# Designing a minibinder against a DUF3630 protein

A tyrosine sits in a loop between a valine and an asparagine, its aromatic ring offering a foothold on a surface rich in acidic side chains. It belongs to our target, a DUF3630 domain-containing protein from Chitinophagaceae. All structures and binding outcomes here are computational estimates, and none has been measured.

Target sequence: MKPFEYSTFTETVISEDGNLQDFYRLANVLSKTRHVHLMSKEDDAIVVEWHYKYRGDALSLQYSVYNGVTLLYNGKDKKNADKIAGRLRNG

Starting binder, a helical protein of 94 residues: NEDYFDGEELRKLARVARRHIRLLARGKAAGKSKAEIRAAAVELGASLSPRQRRLLSRYSRIVNRARRAERERTGEKNLLRQYRKVLRRLKAAQ

Predicted structure:
């Protein structure tokens, strides 16, 4: 895995003050979203991160005690990240 | 602005980041519940600004990956080196 400066993903804040319960709710919204498939879960005390595929691209939802809930997307079309983020903010 | 940190802010962030890494690596081994570890992490970050917390969270992905790599026989030293490298580059950019 590449460190900070070599990442190709887009990081979008979904809820700056979101708690863990907000994370699970949003993760369920993602799991029910068309073309989004849950691949794996990383669940520890401080960071919870669920990894998805969205149309073949990596898409992850992360909870951090320091920064709330964020969305990570590594696809080339940034409009896809914006569309998913909008759904999560409204859902 | 959001990307600008003075040297004292970066030194404080580095101190908290080291304790954060130790908490992650050692809390479960010491028998702490997830709730206890989470509460301790909140305390570690209580003195950080929102900007500092955002930076620490970006490096949480690095921390999380090092923990996965630790299960695959790589360790805390590599993660600390990556944290220090990124903090140095952030400082140099200011």

Each variant is built from, and compared with, the working design, meaning the best one so far. Residues belong to the binder unless they are identified as the target's.

## 1. L56Y and R58E

The starting binder has no reliable pose, so its contacts are unknown. What happens when helix 3 gains an aromatic ring through L56Y and reverses a charge through R58E?

Prediction: Binding is essentially unchanged. The pose remains uncertain, leaving no contacts to interpret, and neither substitution is kept.

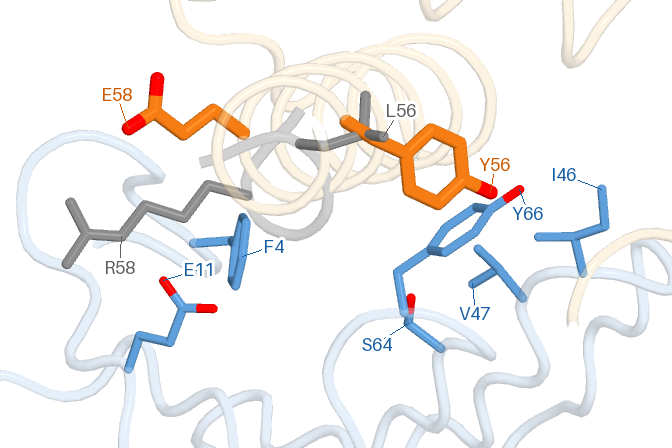
L56Y and R58E near target I46, S64 and Y66, with old side chains in gray, new ones in orange and target residues in blue. The close-ups each come from a single predicted structure, whose polar contacts are dashed; the text follows the consensus of the predictions, so the two can differ.

## 2. R53Q and R61K

Two more helix 3 arginines have no known partners. How does the binder respond when R53Q removes one charge and R61K moves another onto a lysine?

Prediction: It underperforms in silico, so the starting sequence stays. Less positive charge might suit an acidic target poorly, but without a dependable pose that is a guess.

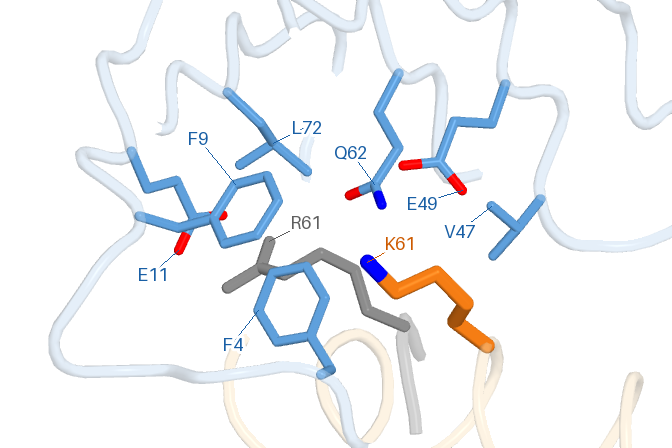
R61K with target E11, E49 and Q62.

## 3. V42I and L44F

V42 and L44, in helix 2, also lack assignable contacts. What comes of enlarging both hydrophobic side chains with V42I and L44F?

Prediction: The effect is positive, and this becomes the working design. A pose emerges in which I42 rests against target V65 and F44 against target Y66. The added nonpolar surface probably helps seat the helix on this loop, though the credit belongs to the pair.

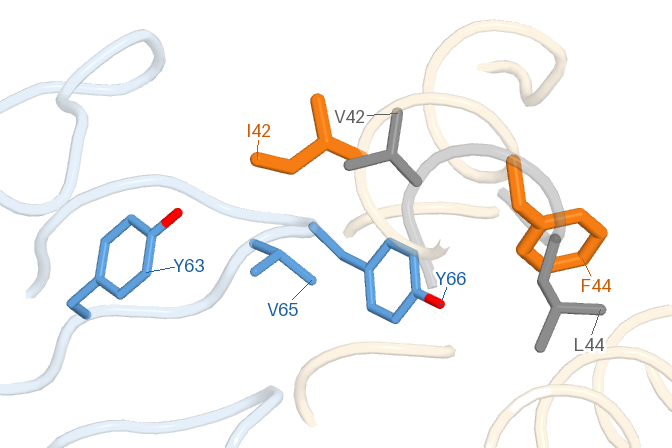
V42I and L44F with target Y63, V65 and Y66.

## 4. H20A, G45R and S57R

H20 in helix 1 touches target I46 and Y66, hydrogen bonding to the tyrosine. G45 in helix 2 grazes target Y66, while S57 in helix 3 hydrogen bonds to target S64 and touches target N67. What do H20A, G45R and S57R do together?

Prediction: Affinity increases greatly, and all three are carried forward. The pose shifts, with A20 and R45 both against target Y66. R45 also forms a salt bridge with target D17, and R57 lies along target E16 and N67. The arginines plausibly complement this acidic loop while alanine leaves the tyrosine room, but their contributions cannot be separated.

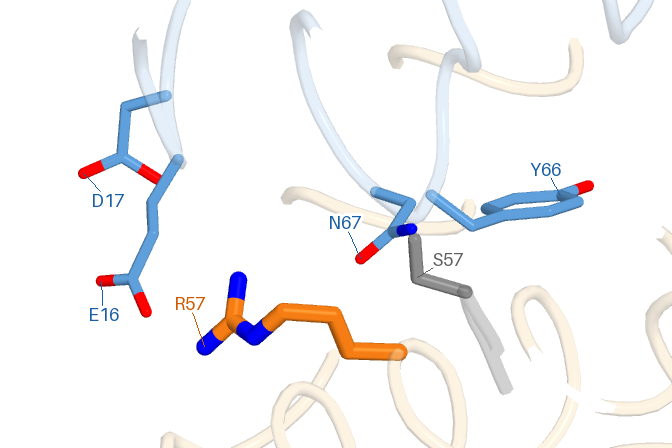
S57R with target E16, D17, Y66 and N67, the previous binder superimposed on the new pose.

## 5. D3V and L90R

D3, in a loop near the N-terminus, touches target P3. L90, in helix 4, has no lasting target contact. Do D3V and L90R matter?

Prediction: The effect is neutral, and neither is adopted. Neither new residue engages the target, and R67 loses its salt bridge with target D44. Positive charge placed away from the interface seems to offer little.

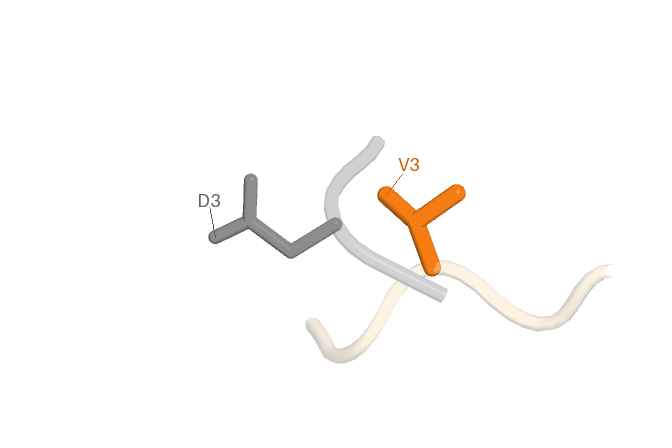
D3V, with the previous binder superimposed on the new pose and no target residue close enough to draw.

## 6. R61E and R68M

In helix 3, R61 hydrogen bonds to target N67, and R68 lies against target F9 and L72. How do R61E and R68M fare?

Prediction: The variant binds far worse and is dropped. E61 only brushes target E11, and M68 keeps target L72 but not F9. As the pose shifts, R65 and R71 lose their salt bridges with target E11 and E42, respectively. Removing two positive charges and adding a negative one likely spoils the match to these acidic strands.

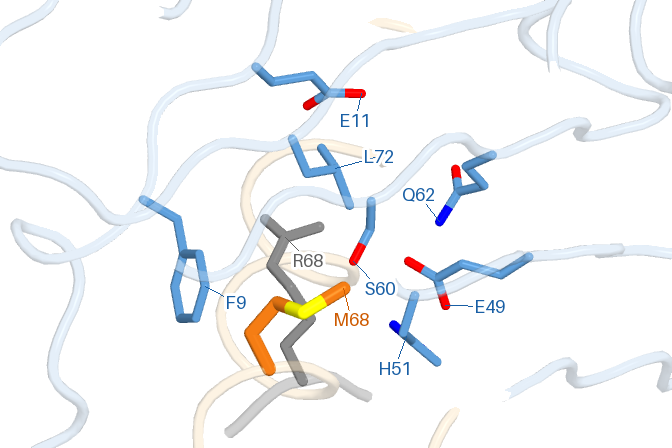
R68M with target F9, E11 and L72.

## 7. R38Y and E72I

R38 in helix 2 touches target L20 and A45, forms a salt bridge with target D43 and hydrogen bonds to the target A45 backbone. E72 in helix 3 skims target F9. What follows from R38Y and E72I?

Prediction: Affinity decreases sharply, and the working design stands. In a shifted pose, Y38 retains the backbone bond and meets target Y63 and V65, but gives up target L20 and D43. I72 hardly reaches target E42. Arginine's combination of reach and charge may be difficult to replace at position 38, although E72I could contribute.

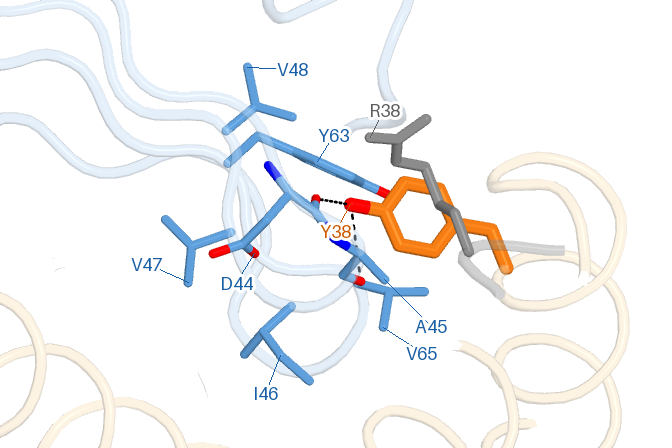
R38Y with target A45, Y63 and V65.

## 8. L10I, R57N and I62F

L10 in helix 1 makes no steady contact. In helix 3, R57 touches target E16 and N67, and I62 touches target F4. Where do L10I, R57N and I62F lead?

Prediction: Binding stays about level, and none is kept. The pose moves, and F62 has no steady partner, but N57 hydrogen bonds to the target Y66 backbone and, through its own backbone, to target N67. These and new bonds from R61 may offset the lost contacts.

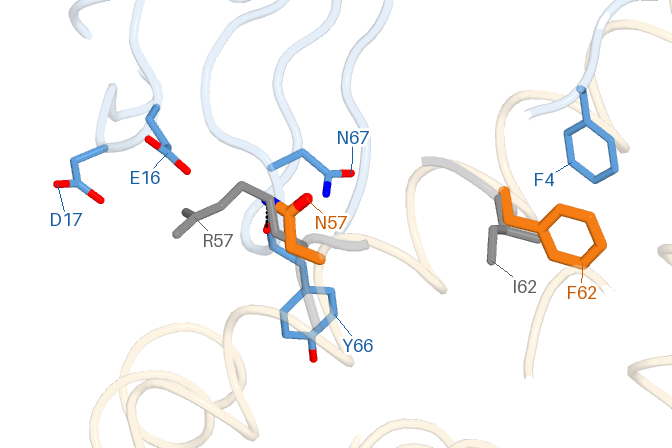
R57N and I62F with target F4, E16, Y66 and N67.

## 9. L10I and L56F

L10 has no target partner, whereas L56 in helix 3 sits against target Y66. What results from pairing L10I with L56F?

Prediction: The effect is strongly negative, so both are discarded. F56 still touches target Y66, but A41 loses that ring and R45 loses its salt bridge with target D17. Since I10 stays off the target and was tolerated in variant 8, crowding by phenylalanine is the likelier cause.

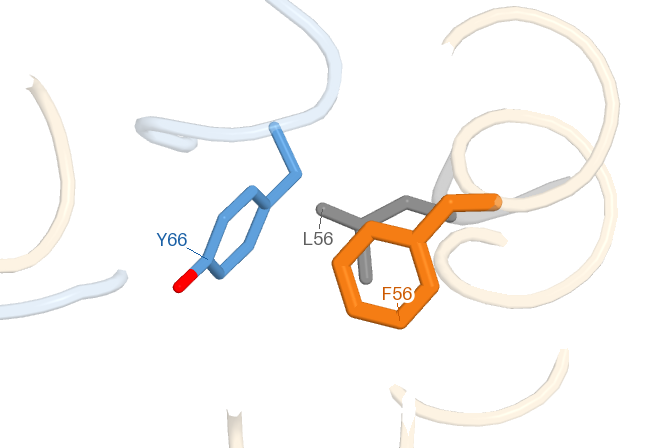
L56F with target Y66.

## 10. K34W and R65Y

K34 in helix 2 touches target D43 and A45 and hydrogen bonds to that aspartate's backbone. R65 in helix 3 forms a salt bridge with target E11. What if K34W and R65Y make both aromatic?

Prediction: Affinity is about the same, and the working design is retained. W34 covers target D43, D44 and A45, while Y65 meets target Y6 and F9 and hydrogen bonds to target E11. Broader packing may compensate for lost salt bridges, including that between R38 and target D43, which therefore looks dispensable here.

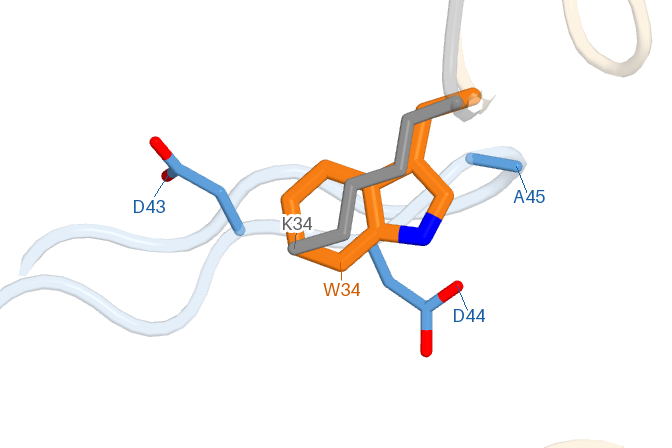
K34W with target D43, D44 and A45.

## 11. L24V and A41L

L24 in helix 1 just reaches target I46, and A41 in helix 2 nestles against target V65 and Y66. How does shrinking one with L24V and enlarging the other with A41L play out?

Prediction: The variant underperforms badly in silico and is set aside. V24 has no steady contact, and L41 touches target I46 and V65 in an altered pose. Both position 41 and F44 lose target Y66, suggesting that leucine takes up space needed for a close fit.

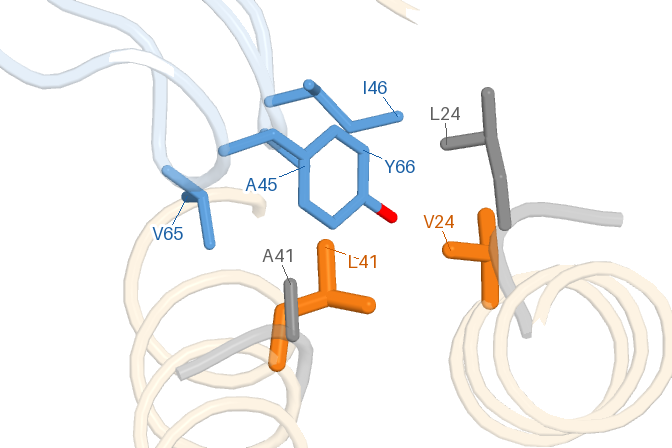
A41L and L24V with target I46, V65 and Y66.

## 12. A41M and L56F

A41 and L56 both touch target Y66, with A41 also against target V65. What is the effect of A41M with L56F?

Prediction: Binding is worse, and neither is retained. Both new residues touch target Y66, but M41 exchanges target V65 for I46, and A20 loses the tyrosine. Crowding again seems plausible, though the contacts do not explain why the drop is smaller than in variant 9.

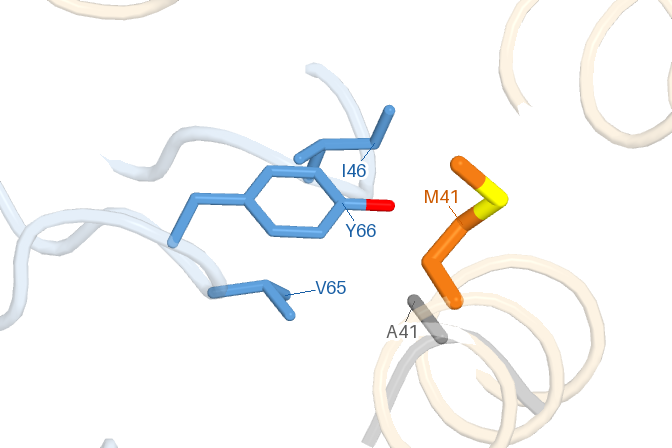
A41M with target I46, V65 and Y66.

## 13. L24W and E72Y

L24 and E72 make only glancing contact with target I46 and F9, respectively. What do the larger rings of L24W and E72Y bring?

Prediction: There is no clear change, so the working design stays. With a shift in pose, W24 meets target I46 and hydrogen bonds to the target D44 backbone, while Y72 reaches target F9 and A58. R71 loses its salt bridge with target E49. These edges apparently have room for bulk without rewarding it.

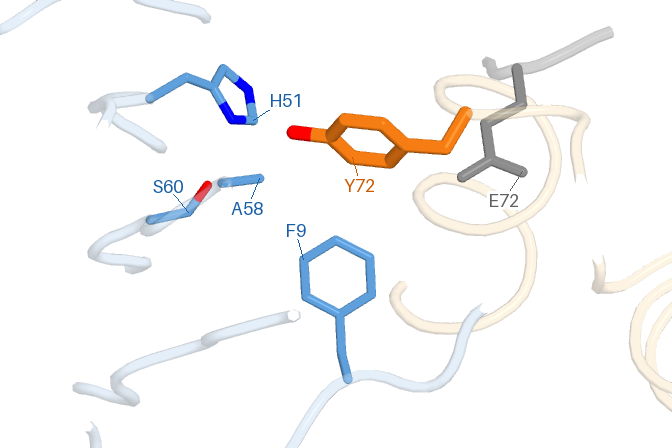
E72Y with target F9, H51 and A58.

## 14. S60P and I62L

Within helix 3, S60 hydrogen bonds to target S64, and I62 touches target F4. How does the binder take S60P and I62L?

Prediction: Affinity falls steeply, and the pair is rejected. P60 touches target Y66, A41 loses that contact, and L62 scarcely reaches target F4. Proline lacks a backbone amide hydrogen and may distort the helix. The missing serine bond is a weaker explanation, since variants 8 and 10 lose it at no net cost.

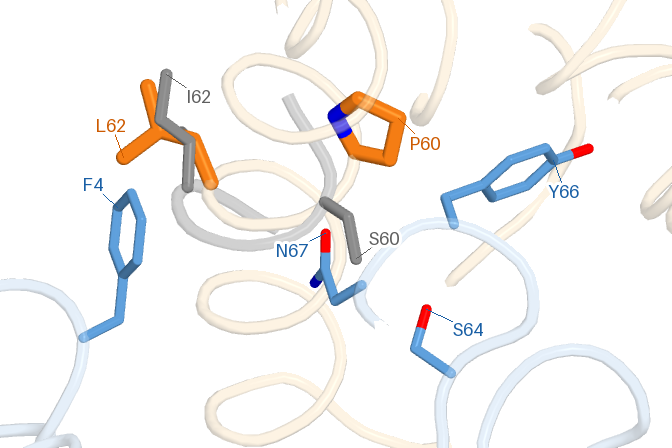
S60P and I62L with target F4, S64, Y66 and N67.

## 15. A41M and S60N

A41 sits against target V65 and Y66, and S60 bonds to target S64. What happens when A41M is combined with S60N?

Prediction: The effect is negative, and neither is kept. N60 hydrogen bonds to target S64 and N67 and touches target Y66. However, M41 now touches only target I46, and A20 and F44 both lose the tyrosine. Every enlargement at position 41 has accompanied a decline, which points to limited space, although none was tested alone.

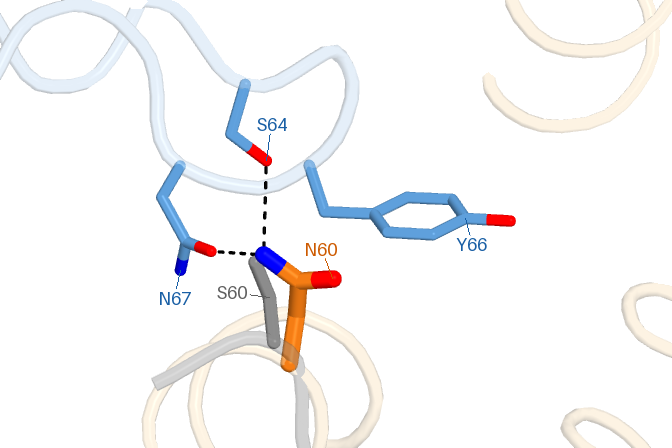
S60N with target S64, Y66 and N67.

## 16. R11E and A69R

Neither R11 in helix 1 nor A69 in helix 3 has a steady target contact. What do R11E and A69R change?

Prediction: The variant outperforms the working design in silico and replaces it. Binder E11 stays off the target, while R69 lies against target Y6. R57 and N64 gain hydrogen bonds to target N67, though the bond from S60 to target S64 and that from N64 to target Q62 disappear. The longer side chain at position 69 may usefully extend the interface, but an indirect effect of R11E remains possible.

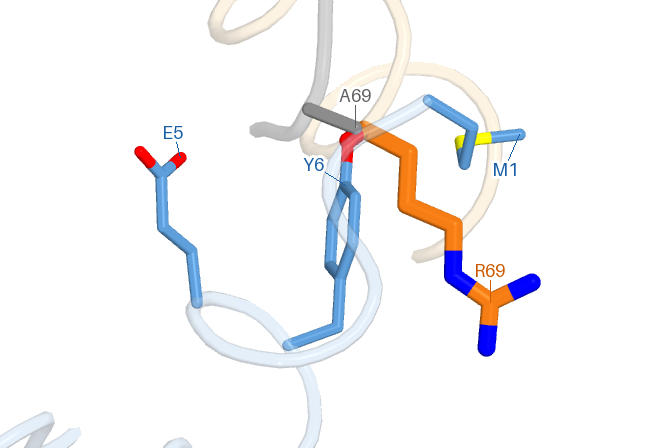
A69R with target M1, E5 and Y6.

## The resulting design

Variant 16 is the best overall, carrying R11E, H20A, V42I, L44F, G45R, S57R and A69R. It has a confidently modelled interface and is predicted to bind far better than the starting binder.

Final sequence: NEDYFDGEELEKLARVARRAIRLLARGKAAGKSKAEIRAAAIEFRASLSPRQRRLLRRYSRIVNRARRRERERTGEKNLLRQYRKVLRRLKAAQ

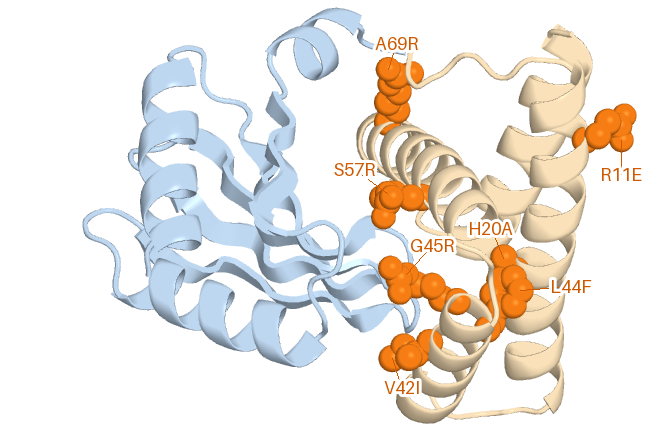
The final complex, with the target in pale blue, the binder in pale orange and side chains that differ from the start as orange spheres.

## What this target wants

The predictions favor a close-fitting cradle around target Y66. Small residues, A20, A41 and S60, sit alongside the larger F44, R45, L56 and Y83, while I42 covers neighboring target V65. Polar groups from R57, S60 and N64 hydrogen bond to target N67.

Around this center, they favor long, positive side chains facing acidic groups. R45 and R57 pair with target D17, R38 with target D43, and R67 with target D44. R65 and R68 meet target E11, and R71 meets target E42 and E49. Arginines also supply packing, R68 against target F9 and L72 and R69 against target Y6.

The predictions disfavor extra bulk at position 41, phenylalanine at 56, proline at 60, tyrosine at 38 and the loss of positive charge at 61 and 68, though each was tested alongside another substitution. Aromatic residues at 24, 34, 65 and 72 appear tolerated without a gain. Overall, the models favor preserving the fit around the target's tyrosine and matching the surrounding charges over simply adding contacts.